The starting design was a 64-residue minibinder, modelled against a thioredoxin family protein from a Margulisiibacteriota bacterium. It met the target with two helices and the loop between them.

Target sequence: MIKIEVVGTESEEQQDMLRNVHHAIHELKLEAEVDEITDVNEIADRFGMVVTPAIFVNGKLKCQGHIIDVEKIKECLKEVK

Starting design: NSPFDNLSGGQLAAIRALARFLFERVVREKGIKLSRSEDVMFEENYPKFKAYIIARLEKAAAAQ

Predicted starting complex, target first:
Amino acid sequence: MIKIEVVGTESEEQQDMLRNVHHAIHELKLEAEVDEITDVNEIADRFGMVVTPAIFVNGKLKCQGHIIDVEKIKECLKEVK
Amino acid sequence: NSPFDNLSGGQLAAIRALARFLFERVVREKGIKLSRSEDVMFEENYPKFKAYIIARLEKAAAAQ
């Protein structure tokens, strides 16, 4: 099972990112757990100086500082074996 | 409890400046392509950069 962590503030950009993640999972028919991490202390402790919005897949940083579209997320998810 | 619980306006300004410096450094070093202006992105990211800095200051204070 793939674990996806969407890290960022509660903003419109964050919500768009979450929608894109869910669409990519659906299109690839993957079994994945999606967690949204928005607590600033948790982010600082677990992810350090990451620039949000950010996506981690199985603990590996895939994107930070911008939204990525469904197709790009699908590419990131296909890198996971 | 923490010496950083009730920061002065001057201390907050210093932390904000450091947070901005660290933010710009991360963006430059990682080659991050920001979706919006640096000012907007900094404001959204400042709370956690502030939290990161304060945690480091508290750790340094405890090591004394």

Nothing was measured in a lab: the structures were predicted, and each outcome was judged from the computed interface.

On the binder's first helix, Leu22 and Val26 rested on target Met49, and Phe23 on target Val51. In the binder's loop, Ile32 touched target Val51 and Gln64, and the Lys33 backbone hydrogen-bonded to target His66. Binder Ser35 lay against that histidine, paired backbones with target Gly65 and hydrogen-bonded to target Glu13, which also formed a salt bridge with binder Arg36.

On the binder's second helix, Met41 covered target Gly65, and Glu44 sat near the like charge of target Glu13. Binder Asn45 hydrogen-bonded to target Thr52, while binder Lys48 stretched across target Val40, Ile43, Val50 and Thr52. Further along that helix, Phe49 met target Met49, Ala51 met target Val40, and Tyr52 met target Gly48 and Met49. Every mutation was made in the binder, on the best design so far, and compared with that design.

## Round 1

With phenylalanine in place of Leu22, glutamine in place of Leu34 and valine in place of Phe49, the design came out far behind in the prediction. Leu22 and Phe49 had both leaned on target Met49, while Leu34 had only grazed target Val51 and Gly65. The variant could not be placed reliably. Resizing two side chains around one methionine may have spoiled their fit.

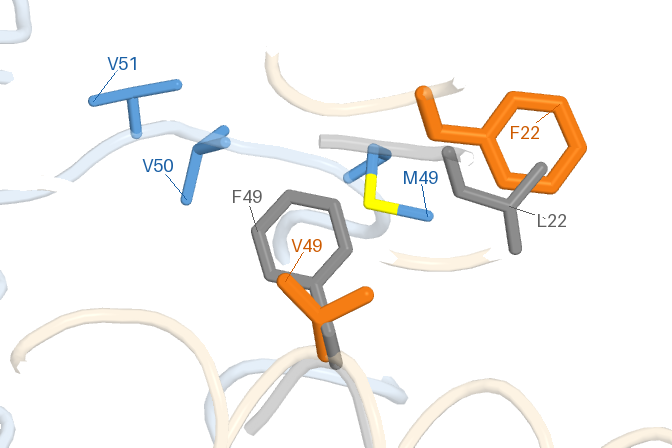
Valine in place of Phe49 and phenylalanine in place of Leu22, near target Met49, Val50 and Val51, with old side chains gray, new ones orange and target residues blue. Only one of the repeated predictions is pictured each time, with dashes for its possible hydrogen bonds; the text goes by what most predictions agree on, which may be fewer bonds.

## Round 2

Phenylalanine in place of Val27, with tryptophan in place of both Arg36 and Tyr52, was predicted to destabilize the complex greatly. No dependable binding position emerged. Tryptophan could not replace the arginine's salt bridge to target Glu13, and the larger rings may have crowded target Gly48, Met49 and Val51.

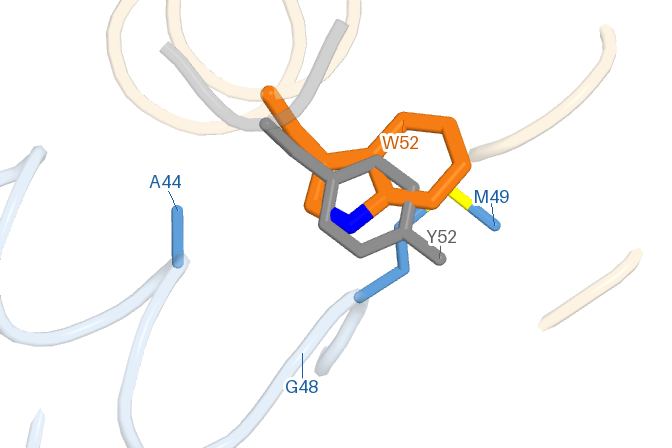
Tryptophan in place of Tyr52, with target Ala44, Gly48 and Met49.

## Round 3

This round combined leucine in place of Phe23, phenylalanine in place of Val27 and aspartate in place of Glu44, and the modelled interface deteriorated. The mutations took a ring from a position resting on target Val51 and added one where contact had been marginal. That may have been a poor trade, though the variant's placement was too uncertain to tell.

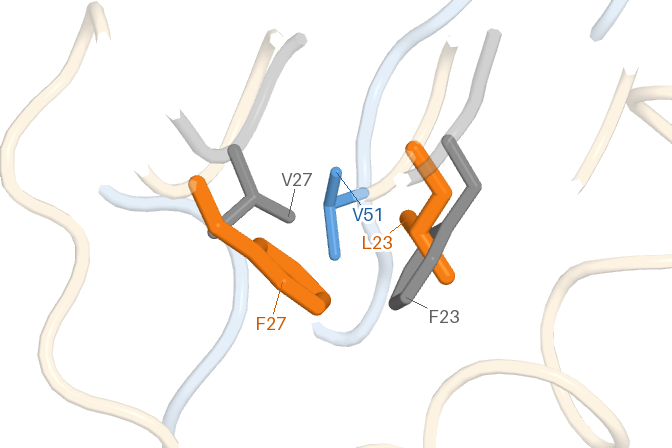
Leucine in place of Phe23 and phenylalanine in place of Val27, beside target Val51.

## Round 4

Glutamate in place of Ala60 left the prediction about level. Neither residue kept any steady contact with the target, so the new charge presumably had little to act on. The mutation was not kept.

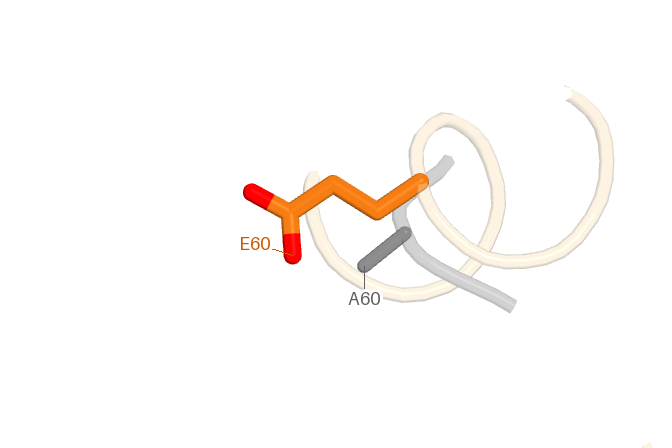
Glutamate in place of Ala60, with no target residue close enough to draw.

## Round 5

Histidine in place of Asn45 was predicted to destabilize the complex. The asparagine had lain against target Val51 and hydrogen-bonded to both the backbone and side chain of target Thr52. With histidine, the binder had no well-defined position. This single mutation suggested that a compact, neutral amide met those partners in a way the bulkier ring could not.

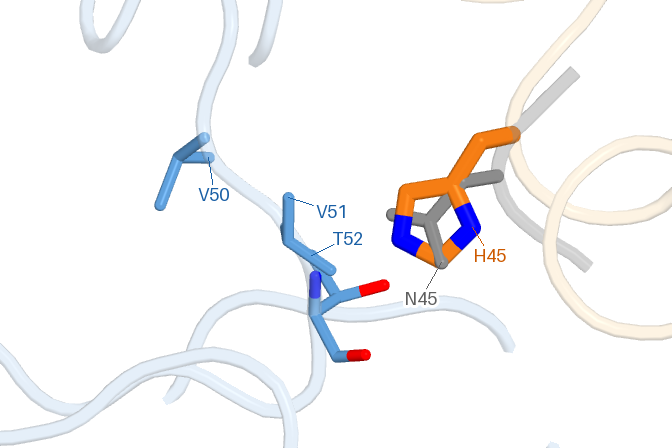
Histidine in place of Asn45, with target Val50, Val51 and Thr52.

## Round 6

Lysine in place of Arg36, threonine in place of Asn45 and tryptophan in place of Phe49 made the modelled interface deteriorate sharply. The new contacts could not be read with confidence. Lysine preserved the charge that had paired with target Glu13, so likelier causes were threonine's shorter reach toward target Thr52 or tryptophan's bulk at target Met49.

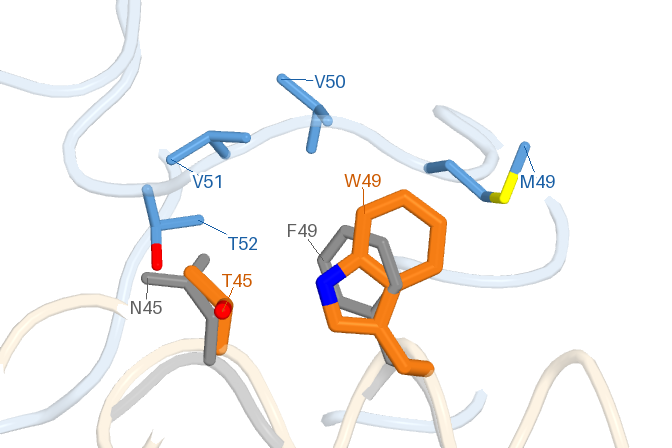
Tryptophan in place of Phe49 and threonine in place of Asn45, overlaid on the earlier design's pose, with target Met49 through Thr52.

## Round 7

With aspartate in place of Glu44, the modelled interface held about steady. The shorter side chain no longer sat close to target Glu13 and just brushed target Thr9. Separating the like charges brought no evident gain, so their repulsion was probably minor. The glutamate stayed.

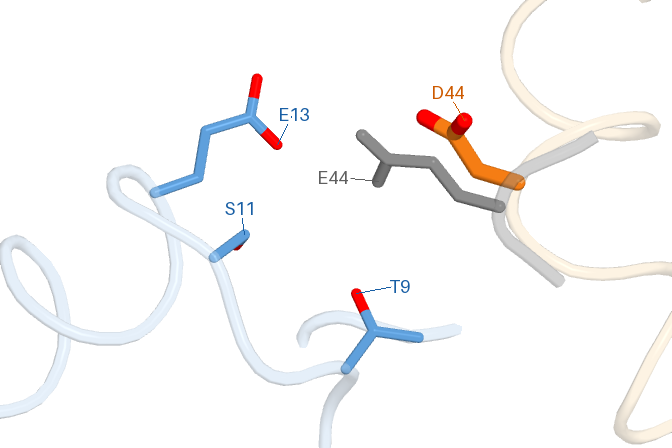
Aspartate in place of Glu44, with target Thr9, Ser11 and Glu13.

## Round 8

A variant carrying tyrosine in place of Phe23, isoleucine in place of Lys33 and leucine in place of Ala51 came out behind in the prediction. Tyr23 still met target Val51, and Ile33 kept the backbone hydrogen bond to target His66. Leu51 reached target Asn41 as well as Val40, but binder Lys48 lost its contact with that valine. The leucine may have displaced its neighbour, though the contacts did not clearly explain the setback.

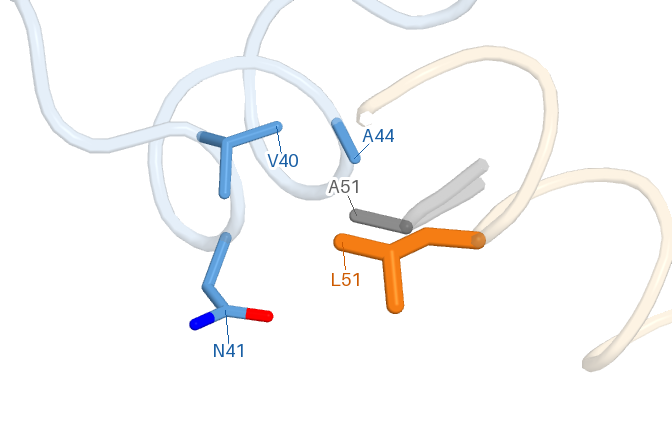
Leucine in place of Ala51, with target Val40, Asn41 and Ala44.

## Round 9

Isoleucine in place of both Phe23 and Glu44, plus tyrosine in place of Phe49, was predicted to destabilize the complex. Phe23 had covered target Val51 and Phe49 target Met49, and the variant found no trustworthy arrangement. Removing one ring and adding a hydroxyl to the other may have suited this nonpolar patch poorly.

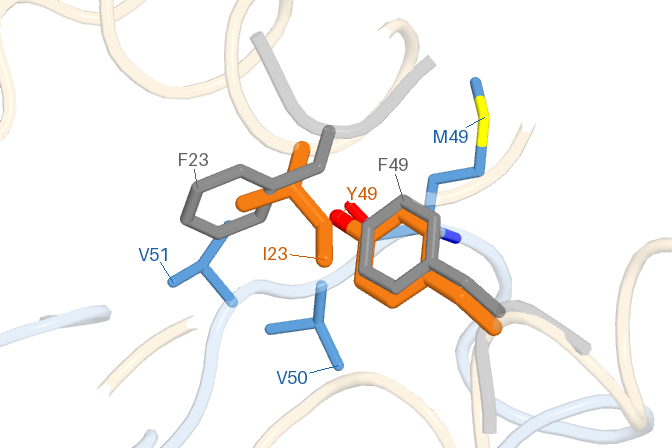
Tyrosine in place of Phe49 and isoleucine in place of Phe23, near target Met49, Val50 and Val51.

## Round 10

Tyrosine in place of Ile32, glutamate in place of Arg36 and leucine in place of Ala51 put the design far behind in the prediction. Its position on the target was unresolved. The charge reversal plausibly turned attraction to target Glu13 into repulsion, and tyrosine may have been too large for the isoleucine's spot against target Val51 and Gln64.

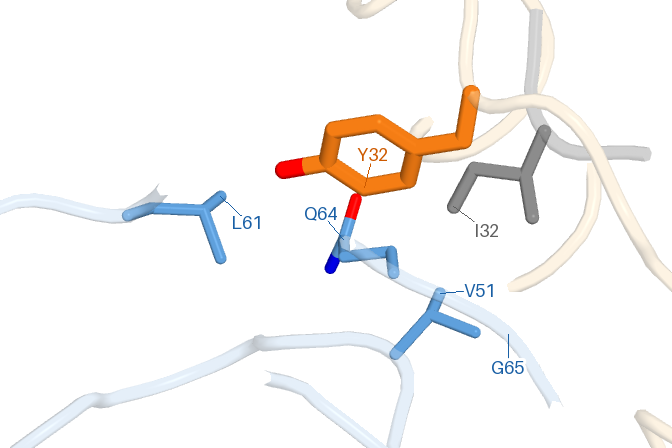
Tyrosine in place of Ile32, with target Val51, Leu61, Gln64 and Gly65.

## Round 11

With leucine in place of Arg36, glutamine in place of Lys48 and lysine in place of Phe49, the modelled interface deteriorated severely. The mutations removed the salt-bridge partner of target Glu13, altered the side chain spanning target Val40 and Ile43, and put a charge where a ring had met target Met49. Without a reliable structure, none could be singled out. The starting design remained the best design so far.

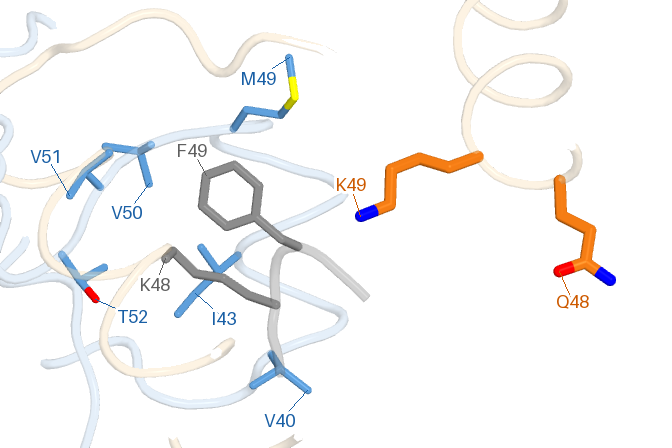
Glutamine in place of Lys48 and lysine in place of Phe49, overlaid on the earlier design's pose, with target Val40, Ile43 and Met49 through Thr52.

## Round 12

Lysine in place of Arg36, with isoleucine in place of both Lys48 and Ala55, was predicted to stabilize the complex greatly. Lys36 kept the salt bridge to target Glu13. Ile48 gave up the lysine's contact with target Val50, including a hydrogen bond to its backbone, but held target Val40, Ile43 and Thr52 and added Ala44. Ile55 reached target Ala44 and Asp45, where alanine had made no lasting contact. Binder Pro47 took over from Ala51 against target Val40, and binder Phe49 gained target Val51.

The two isoleucines, two turns apart on one helical face, probably gave the target's helix a broader nonpolar surface to settle against, although no mutation was tested alone. All three were carried forward in the new best design so far.

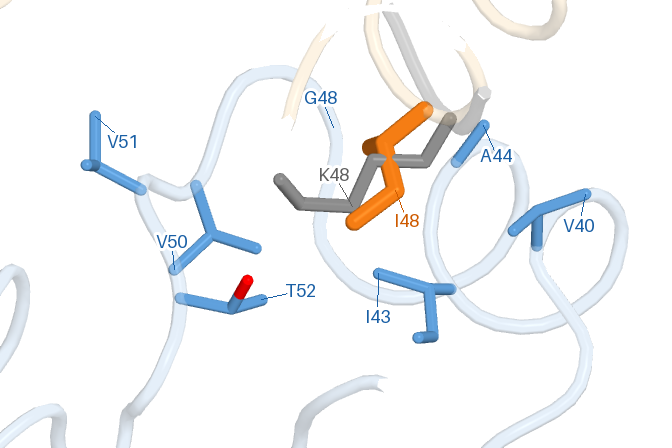
Isoleucine in place of Lys48, with target residues including Val40, Ile43, Ala44 and Thr52.

## Round 13

Lysine in place of Tyr52 came out far behind in the prediction. The tyrosine had lain on target Gly48 and Met49. Lysine touched target Ala44 and Met49 but left Gly48, and binder Phe49 slipped off target Val51. Glycine leaves its backbone exposed, and a flat ring likely covered it better than a flexible, charged chain.

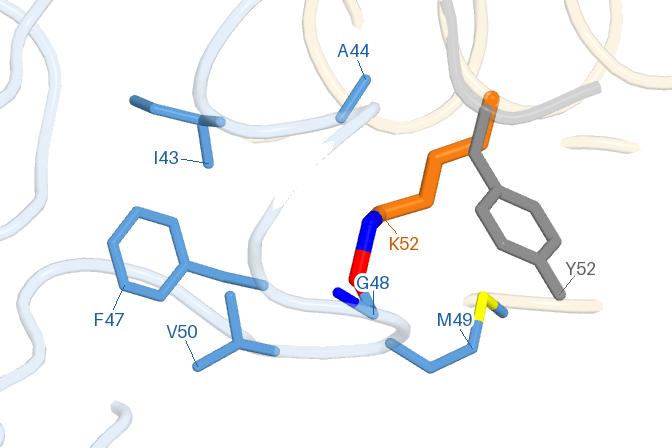
Lysine in place of Tyr52, with target residues including Ala44, Gly48 and Met49.

## Round 14

Glutamine in place of Glu44 made no appreciable difference to the prediction. It removed the like charge near target Glu13 and added a hydrogen bond to the backbone of target Thr52. As with aspartate, tidier local chemistry apparently counted for little here, and the mutation was dropped.

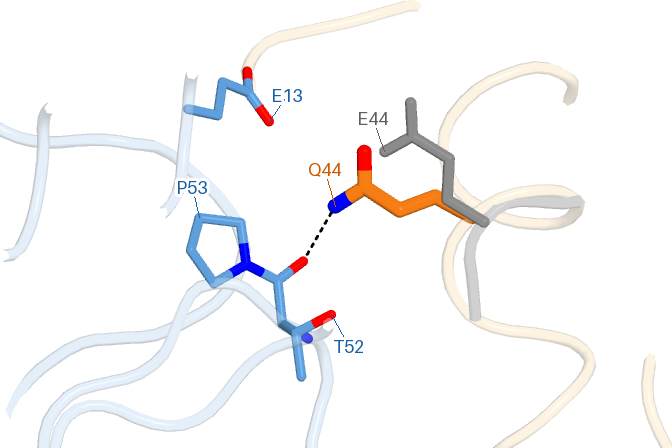
Glutamine in place of Glu44, with target Glu13, Thr52 and Pro53.

## Round 15

With tyrosine in place of Ala61, the modelled interface improved. Neither side chain, near the binder's C-terminus, touched the target consistently, so the contacts did not explain the gain. The mutation became part of the best design so far.

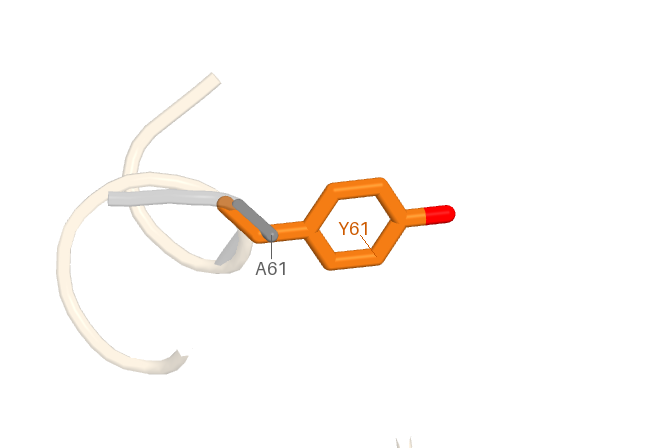
Tyrosine in place of Ala61, with no target residue near enough to show.

## Round 16

Glutamate in place of Lys30 came out roughly even in the prediction and was not adopted. Both side chains only skimmed target Gln64, and so light a contact with an uncharged residue was probably indifferent to the reversed charge.

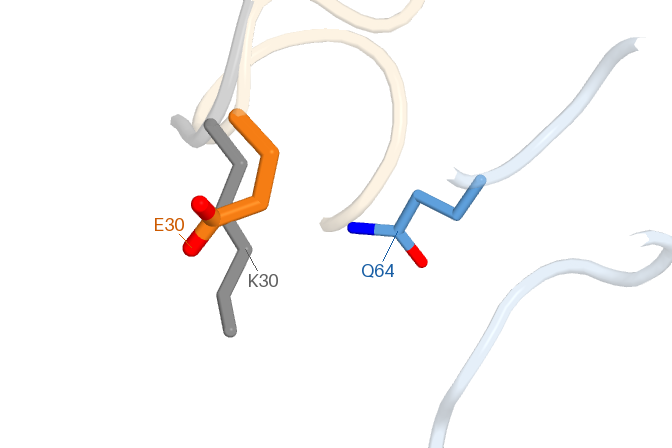
Glutamate in place of Lys30, beside target Gln64.

## Round 17

Threonine in place of Ser35, aspartate in place of Asn45 and valine in place of Ile48 were together predicted to destabilize the complex severely. Thr35 lost the backbone pairing with target Gly65 and scarcely reached target His66. The shorter Val48 let go of target Thr52, and binder Phe49 lost target Val51. Asp45 retained the hydrogen bonds to target Thr52, but may have paid a price for holding a charge against target Val51. Any of these could have contributed.

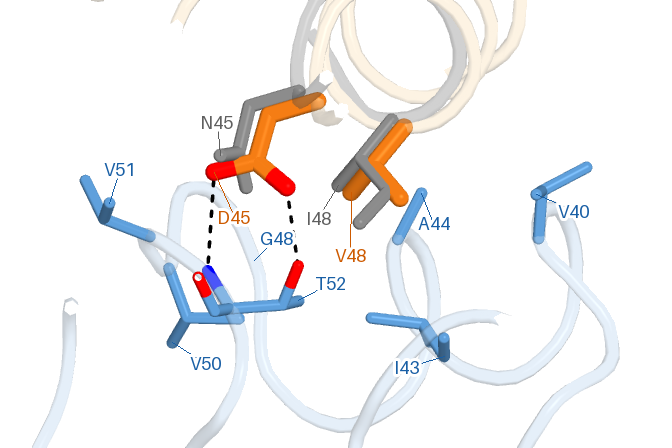
Valine in place of Ile48 and aspartate in place of Asn45, with target residues including Val40, Ile43, Val51 and Thr52.

## Round 18

Given leucine in place of Lys30, glycine in place of Ser35 and tryptophan in place of Met41, the design fell far behind in the prediction. Leu30 stayed at the fringe of target Gln64. Trp41 kept target Gly65, reached target Val51 and hydrogen-bonded to the backbone of target Thr52, and binder Val26 also gained target Val51. However, Gly35 lost hold of target Gly65 and His66, and binder Ile48 left target Ala44. A looser loop or a wedging tryptophan may have outweighed the added contacts.

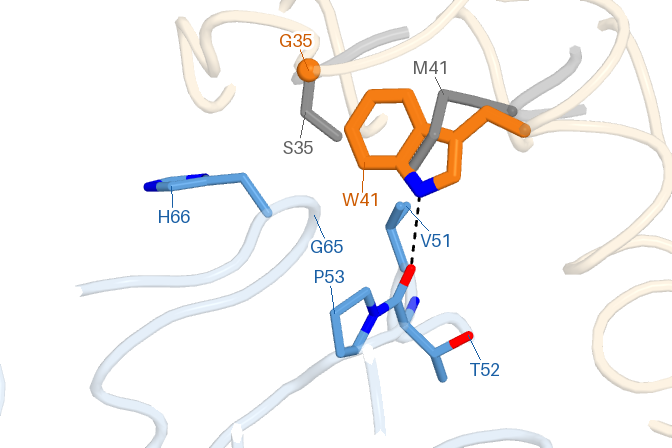
Tryptophan in place of Met41 and glycine in place of Ser35, with target Val51, Thr52, Pro53, Gly65 and His66.

## The resulting design

The best design overall came from round 15 and finished far ahead of the start in the prediction, with a confidently modelled interface. It carried lysine in place of Arg36, isoleucine in place of both Lys48 and Ala55, and tyrosine in place of Ala61.

Final design: NSPFDNLSGGQLAAIRALARFLFERVVREKGIKLSKSEDVMFEENYPIFKAYIIIRLEKAYAAQ

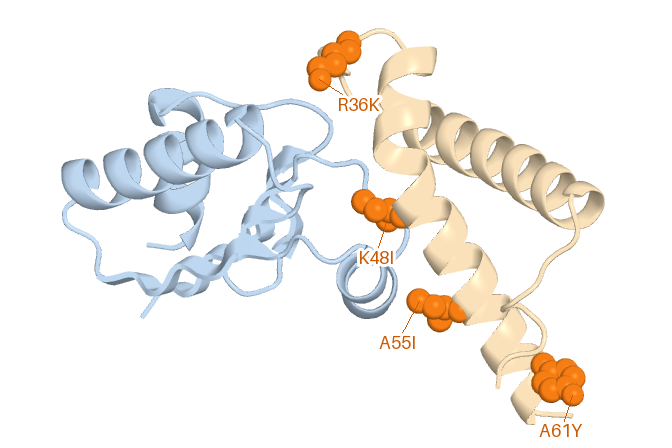
The whole final complex, with the target pale blue, the binder pale orange and side chains that differ from the start as orange spheres.

## What the predictions favored

The predictions favored nonpolar cover for the target's loop at Gly48, Met49 and Val51, supplied by binder Leu22, Phe23, Val26, Ile32, Phe49 and Tyr52. Of these, only the tyrosine was tested alone. They also favored isoleucines at binder positions 48 and 55, against the target helix from Val40 to Asp45, though these arrived together with Lys36. Binder Tyr61 helped for no visible reason.

The favored polar anchors on the binder were a small neutral amide at position 45 for target Thr52, serine at 35 with its backbone paired to target Gly65, and a positive side chain at 36 for target Glu13. Single mutations at binder positions 30, 44 and 60 changed little.

The predictions argued against histidine at binder position 45 and lysine at 52. On the weaker evidence of combined mutations, they also disfavored replacing binder Phe23, Phe49 or Ser35, or giving up the positive charge at position 36.